The target is ribosomal silencing factor RsfS from Pasteurellaceae.

Target sequence: MRERNVEQNLVEFLTKTLDDLKAQDILAIDVKGKSSITDTMILATGTSSRHVASTAERLITEAKQAGFEVFGDEGKAVADWIVVDFGQAIVHLLQSDSREMYQLEKLWA

Starting antibody Fv, numbered sequentially along each chain: VH: QVQLQQSGPRLVRPSQTLSLTCAISGDSVSNRLVFWSWIRQSPSRGLEWLGRTGHYLSEDNDYAVSVKSRITVNPDTSRNQFTLQLNSVTPEDTALYYCARQSVPRPGSLIWGQGTLVTVSS VL: QSALTQPASVSGSPGQSITISCTGTSSDVRRSNFISWYQQHPDKAPKVLLYEVTKRASGVSSRFSGSKSGNTASLTISGLQAEDQADYHCSSTLLIRPSVFGGGTKLTVL

The predicted pose of the binder on its target:
Amino acid sequence: MRERNVEQNLVEFLTKTLDDLKAQDILAIDVKGKSSITDTMILATGTSSRHVASTAERLITEAKQAGFEVFGDEGKAVADWIVVDFGQAIVHLLQSDSREMYQLEKLWA
Amino acid sequence: QVQLQQSGPRLVRPSQTLSLTCAISGDSVSNRLVFWSWIRQSPSRGLEWLGRTGHYLSEDNDYAVSVKSRITVNPDTSRNQFTLQLNSVTPEDTALYYCARQSVPRPGSLIWGQGTLVTVSS
Amino acid sequence: QSALTQPASVSGSPGQSITISCTGTSSDVRRSNFISWYQQHPDKAPKVLLYEVTKRASGVSSRFSGSKSGNTASLTISGLQAEDQADYHCSSTLLIRPSVFGGGTKLTVL
Repeated sequence: MRERNVEQNLVEFLTKTLDDLKAQDILAIDVKGKSSITDTMILATGTSSRHVASTAERLITEAKQAGFEVFGDEGKAVADWIVVDFGQAIVHLLQSDSREMYQLEKLWA
Repeated sequence: QVQLQQSGPRLVRPSQTLSLTCAISGDSVSNRLVFWSWIRQSPSRGLEWLGRTGHYLSEDNDYAVSVKSRITVNPDTSRNQFTLQLNSVTPEDTALYYCARQSVPRPGSLIWGQGTLVTVSS
Repeated sequence: QSALTQPASVSGSPGQSITISCTGTSSDVRRSNFISWYQQHPDKAPKVLLYEVTKRASGVSSRFSGSKSGNTASLTISGLQAEDQADYHCSSTLLIRPSVFGGGTKLTVL
């Protein structure tokens, strides 16, 4: 029961932090039974590559300060699409054009 | 900087198993945001994707229909590498074999190994 | 895997512009934004030139440009140079499914 609350706390923390950093269209998708590596996919949109990059960096920093582990990240060099692996949740942060182009929501519908 | 270094035999007899290794530096084979692939090239078929390992989408590896009955791709976390095994080879399997890295973001921007020319001949 | 059709060869003189086509199904080309182009010199591994139809990889000259119309993607090389002589491969690459490649095009610079 208390171990189950760790995932909820992570998802709530990530969603709140993304909102505080002004990410848009934040969507959490329950992927239990659909993904072998995580429980929740979180999608969010940044307004520019700079906003995507700064949001990813702040999200990682604040998650570590809050005691959550960060397993890795990909995409910071170009920053049109960054993925951060928090273990029980994975965050996809994309510019609006990339969010529309890739339609990642459909992978897990 | 991620680099892929290939190794394996360059001559394999028909009916035997072709085995190649791709060693990874600058990344981990267990990186959950990456797929590790094998691609081959021959004059008659051009570039041909063979298969991949990686668990971002599912537990199962993906293999091309043309080789699905004979191919296995295995990650090796302890050596930070991944391997290709292709069983029951024929001269039609003679090709230049490449390993490649595909990241979840920007999946069309592959990083390639140096290539290994494998000849299947008696 | 789907067949992406490229011309077997194209040629051009230094300074000219040439275009290499890549034609496929609606799902591989018209409805896909994940078209890549690779340049391959003799005895070398392929190197990405363009991804996502029009985006140039790091360090790639602006002489290389990409476009898509209907079921055909196109690579255009302007200001043709001798070092552009190589094989060029298109691909349709999606995260959720394996890459498919065109048959390749040999570019000869005359």

All structures and outcomes here are computed predictions, with no laboratory measurement behind them.

## Mutant 1

Problem: Which direction does predicted binding move with heavy Pro105Trp?

Solution: Sharply downward, so the start remains the working design. The proline, in CDR-H3, nestles against target Glu74, Trp81 and Val83. With tryptophan, no reliable binding arrangement emerges; it may be too bulky or may reshape the loop.

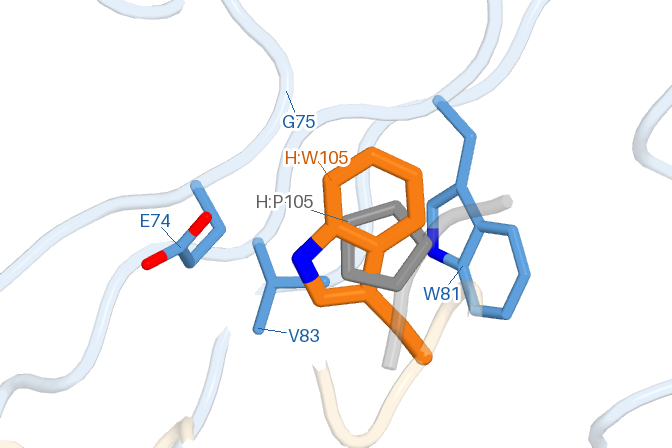
Heavy Pro105Trp beside target Glu74, Trp81 and Val83, with the old side chain gray, the new one orange and target residues blue. Each close-up shows one of several predicted models, with close polar atoms joined by dashes; the text goes by what most predictions agree on, which may be fewer bonds.

## Mutant 2

Problem: Is combining heavy Tyr56Glu, heavy Pro105Ala and light Asn33Gly a downgrade from the working design?

Solution: Yes, a large predicted downgrade, leaving the docking uncertain. Originally, heavy Tyr56 lies against target Ile37, Met41, Ile90 and Trp108 and hydrogen-bonds to His92, while light Asn33 touches target Met101. Glutamate plausibly suits that hydrophobic patch poorly, but the other two mutations could also contribute.

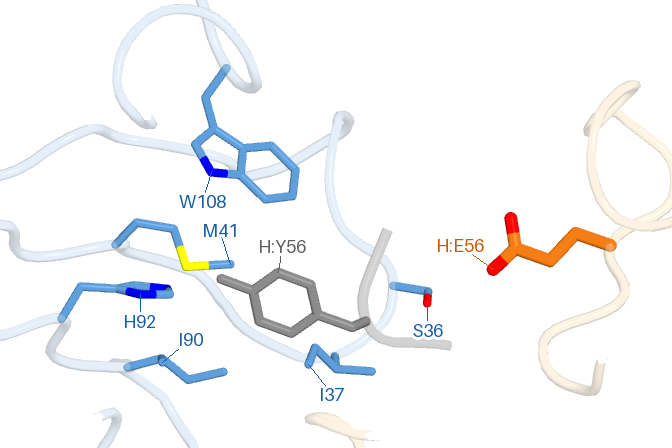
Heavy Tyr56Glu, laid onto the earlier pose, near target Ile37, Met41, Ile90, His92 and Trp108.

## Mutant 3

Problem: Would heavy Pro107Lys be expected to raise or lower binding?

Solution: Neither, most likely, and it is not kept. Proline only grazes target Trp81, whereas lysine forms a salt bridge with target Asp80. Contacts lost elsewhere, with target Val78 and Tyr102, may cancel the gain.

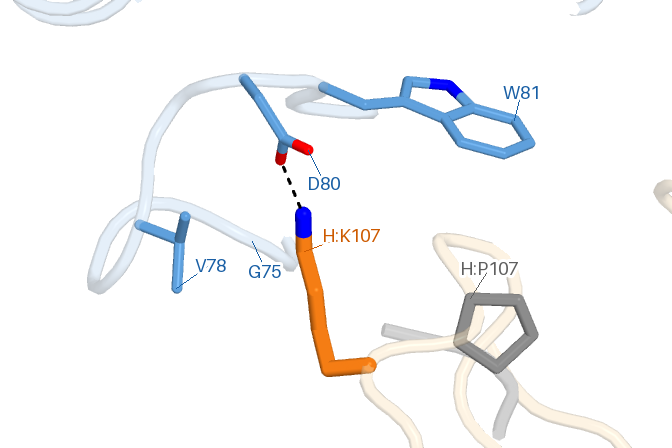
Heavy Pro107Lys near target Asp80 and Trp81, with the old binder laid onto the new pose.

## Mutant 4

Problem: Could heavy Arg32Glu, heavy Leu33Tyr and light Glu52Tyr boost binding?

Solution: No, predicted binding falls steeply, and the antibody cannot be placed reliably. In the working design, heavy Arg32 forms a salt bridge with target Asp85, heavy Leu33 rests against target Asp73, Glu74, Val83 and Asp85, and light Glu52 hydrogen-bonds to target Tyr102. Charge repulsion and crowding are plausible causes, though neither is isolated.

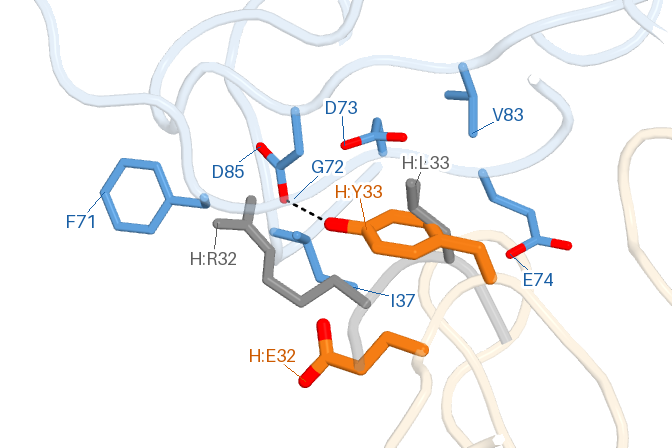
Heavy Leu33Tyr and Arg32Glu near target Ile37, Asp73, Glu74, Val83 and Asp85.

## Mutant 5

Problem: What do heavy Val34Asn, His55Leu and Ser58Asn do to the strength of the complex?

Solution: They greatly weaken it in the prediction, leaving no trustworthy arrangement. Beforehand, the heavy His55 backbone hydrogen-bonds to target Ser36, while heavy Val34 and Ser58 merely brush the target. These modest contacts do not explain the loss.

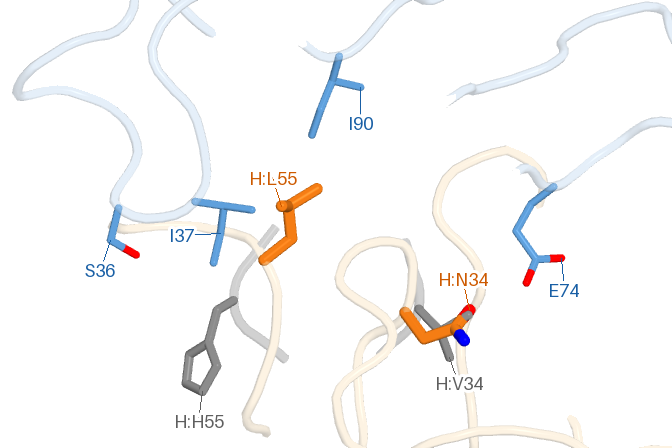
Heavy His55Leu and Val34Asn near target Ser36, Ile37 and Glu74.

## Mutant 6

Problem: Which direction does predicted binding move with heavy Ser103Gly?

Solution: Downward. The serine's faint contact with target Glu74 disappears, and heavy Leu57 loses contact with target Trp108. Glycine may make CDR-H3 too flexible.

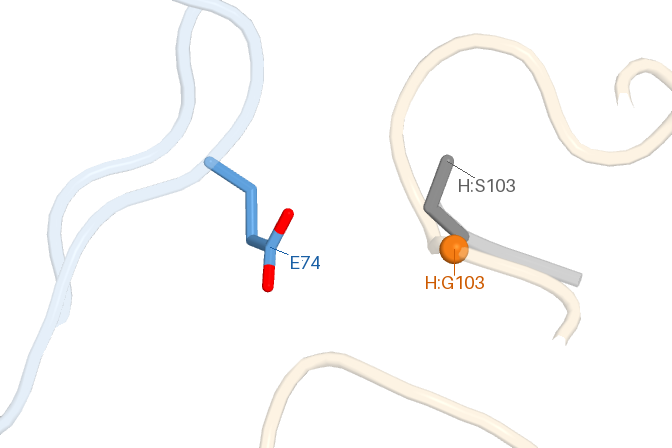
Heavy Ser103Gly beside target Glu74.

## Mutant 7

Problem: Should the mutant with heavy Glu59Gly, Arg101Val and Val104Ala be considered a downgrade?

Solution: Yes, a severe one by prediction. Heavy Gly59 still reaches target Ser36 through its backbone, and heavy residue 104 remains a marginal contact. However, heavy Arg101's salt bridge to target Glu74 vanishes, as does heavy Tyr56's hydrogen bond to target His92. Losing the charge pair is a plausible cause, untested alone.

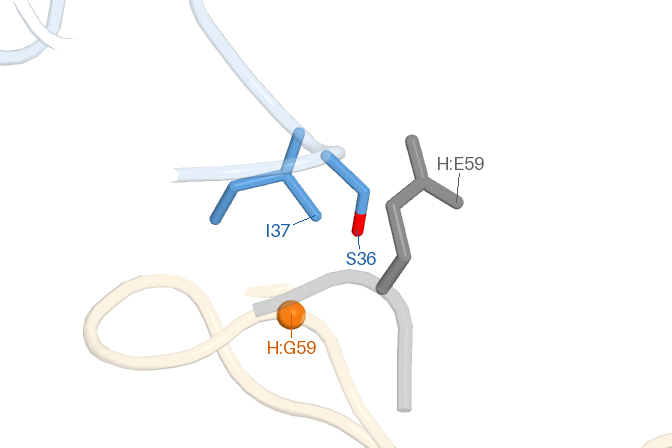
Heavy Glu59Gly near target Ser36 and Ile37, with the old binder laid onto the new pose.

## Mutant 8

Problem: Would heavy Arg32Asn, Leu33Tyr and Ser103Glu be expected to raise or lower binding?

Solution: Lower it greatly, most likely, and no dependable docking emerges. The mutations remove the positive partner of target Asp85, enlarge a well-packed leucine and put an acid near target Glu74. Any of these could hurt on this acidic surface.

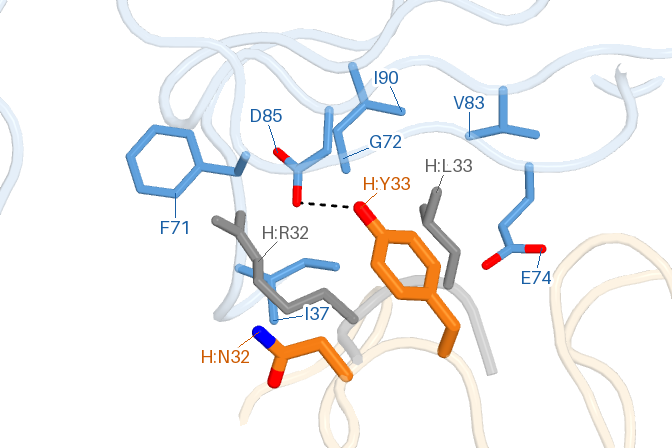
Heavy Leu33Tyr and Arg32Asn near target Ile37, Glu74, Val83 and Asp85.

## Mutant 9

Problem: Could heavy His55Ser, heavy Arg106Tyr and light Thr93Trp boost binding?

Solution: Yes, predicted binding improves, and all three enter the working design. Heavy Tyr106 keeps the arginine's contact with target Val78, and also lies against target Gly75 and hydrogen-bonds to its backbone. The heavy Ser55 backbone bonds to target Ser35 as well as Ser36, while light Trp93, like the threonine, makes no lasting contact. A closer fit to both target loops may outweigh contacts lost elsewhere, but no single mutation can be credited.

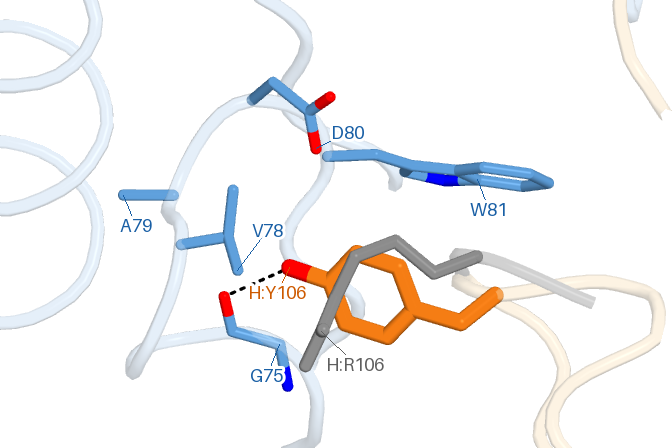
Heavy Arg106Tyr near target Gly75, Val78 and Trp81.

## Mutant 10

Problem: What do heavy Val34Tyr, heavy Val104Ile and light Leu95Phe do to the strength of the complex?

Solution: They are predicted to weaken it and are dropped. Heavy residues 34 and 104 keep their contacts, but light residue 95 loses target Tyr102, and heavy Arg32 loses its hydrogen bond to the target Ile37 backbone. The larger side chains may nudge the interface out of alignment.

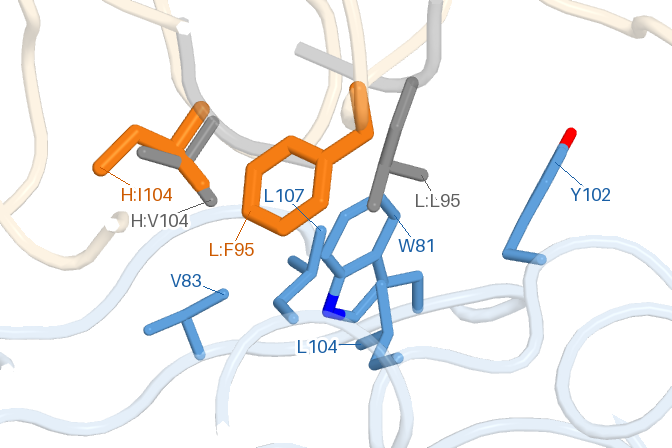
Light Leu95Phe and heavy Val104Ile near target Trp81, Tyr102, Leu104 and Leu107.

## Mutant 11

Problem: Which direction does predicted binding move with heavy Trp36Glu?

Solution: Far downward. Neither residue steadily touches the target, and small contact shifts elsewhere do not explain the drop. Replacing a large aromatic group with a charge may disrupt the antibody's own packing.

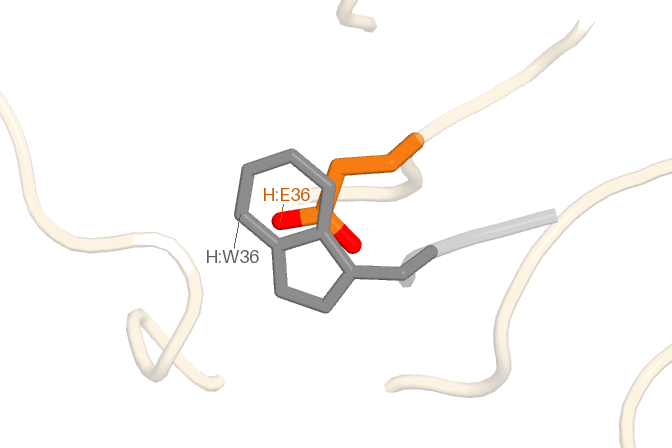
Heavy Trp36Glu, with no target residue close enough to draw.

## Mutant 12

Problem: Is heavy Gly54His a downgrade from the working design?

Solution: No, it is a predicted upgrade and is carried forward. Glycine has no stable target contact, whereas histidine leans against target Ile37. Its ring probably fills vacant space beside this hydrophobic side chain.

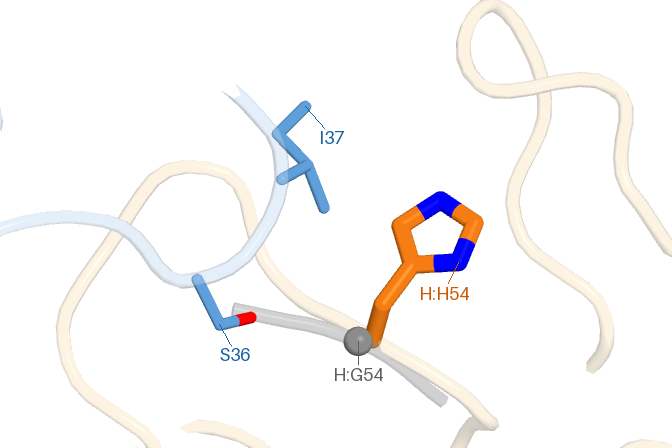
Heavy Gly54His beside target Ser36 and Ile37.

## Mutant 13

Problem: Would heavy Gln102Glu be expected to raise or lower binding?

Solution: Raise it, most likely, and it joins the working design. Neither side chain holds a target contact, so the effect appears indirect. Heavy Ser58 and Glu59 gain hydrogen bonds to the backbones of target Ser36 and Gly33, respectively, though the contacts do not reveal why.

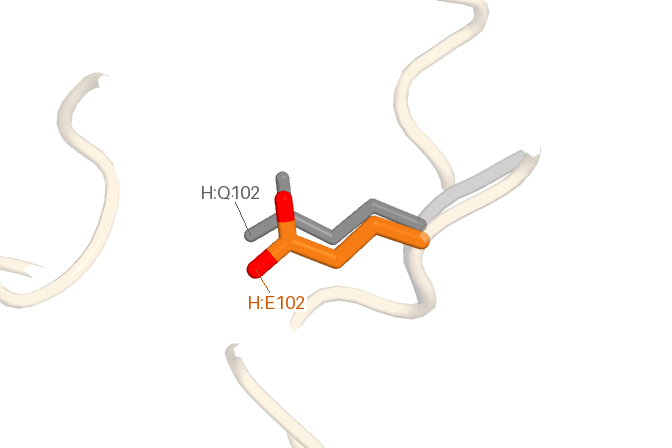
Heavy Gln102Glu, with no target residue close enough to draw.

## Mutant 14

Problem: Could heavy Leu33Tyr, Tyr56Lys and Tyr106Gln boost binding?

Solution: No, predicted binding drops sharply, with no credible arrangement. The replaced residues cover, respectively, the target strands around Val83, the hydrophobic patch around Met41 and the Gly75–Val78 loop. Added bulk, a buried charge or a lost ring could each be responsible.

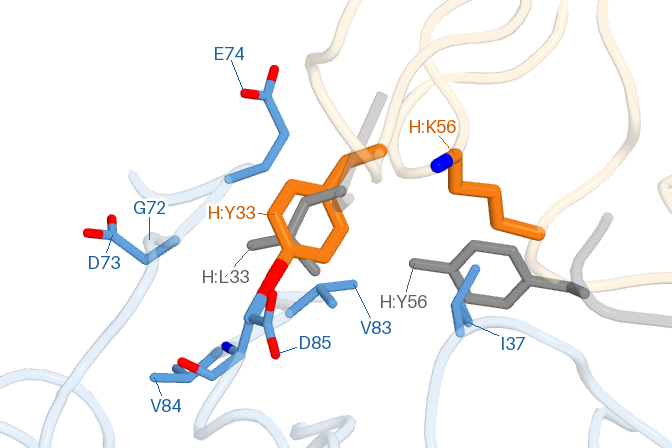
Heavy Leu33Tyr and Tyr56Lys near target Ile37, Glu74, Val83 and Asp85.

## What the predictions favor

The best design is mutant 13, predicted to bind far better than the start. It carries heavy Gly54His, His55Ser, Gln102Glu and Arg106Tyr, plus light Thr93Trp.

Final sequence: VH: QVQLQQSGPRLVRPSQTLSLTCAISGDSVSNRLVFWSWIRQSPSRGLEWLGRTHSYLSEDNDYAVSVKSRITVNPDTSRNQFTLQLNSVTPEDTALYYCARESVPYPGSLIWGQGTLVTVSS VL: QSALTQPASVSGSPGQSITISCTGTSSDVRRSNFISWYQQHPDKAPKVLLYEVTKRASGVSSRFSGSKSGNTASLTISGLQAEDQADYHCSSWLLIRPSVFGGGTKLTVL

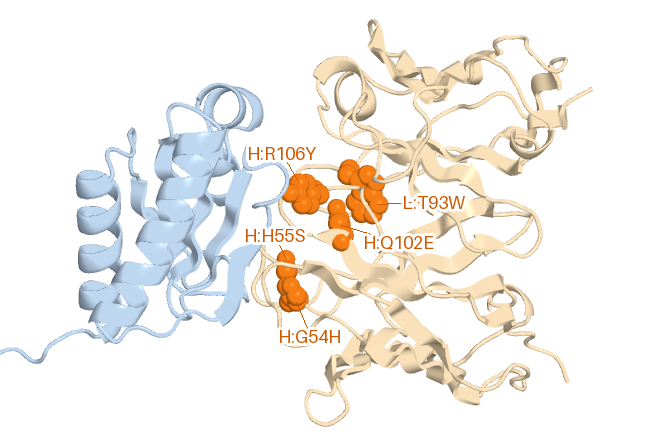
The final complex, with the target pale blue, the binder pale orange and side chains that differ from the start as orange spheres.

The predictions favor positive partners for the target's acids: heavy Arg32 for Asp85, heavy Arg101 for Glu74 and light Lys55 for Asp80. They also favor compact nonpolar residues at heavy 33 and 105 against target Val83, rings at heavy 54 and 56 against target Ile37, and tyrosine at heavy 106 along target Gly75 and Val78. Heavy Leu57 and light Leu95 and Ile96 cover the target helix around Leu107, while the CDR-H2 backbone hydrogen-bonds to the target loop around Ser36. Many of these preferences rest on modelled contacts or grouped mutations alone.

Single mutations support glutamate at heavy 102 and argue against tryptophan at heavy 105, glycine at heavy 103 and glutamate at heavy 36. Less directly, the predictions discourage removing either salt-bridging arginine, placing a charge at heavy 56 or enlarging heavy 33 to tyrosine.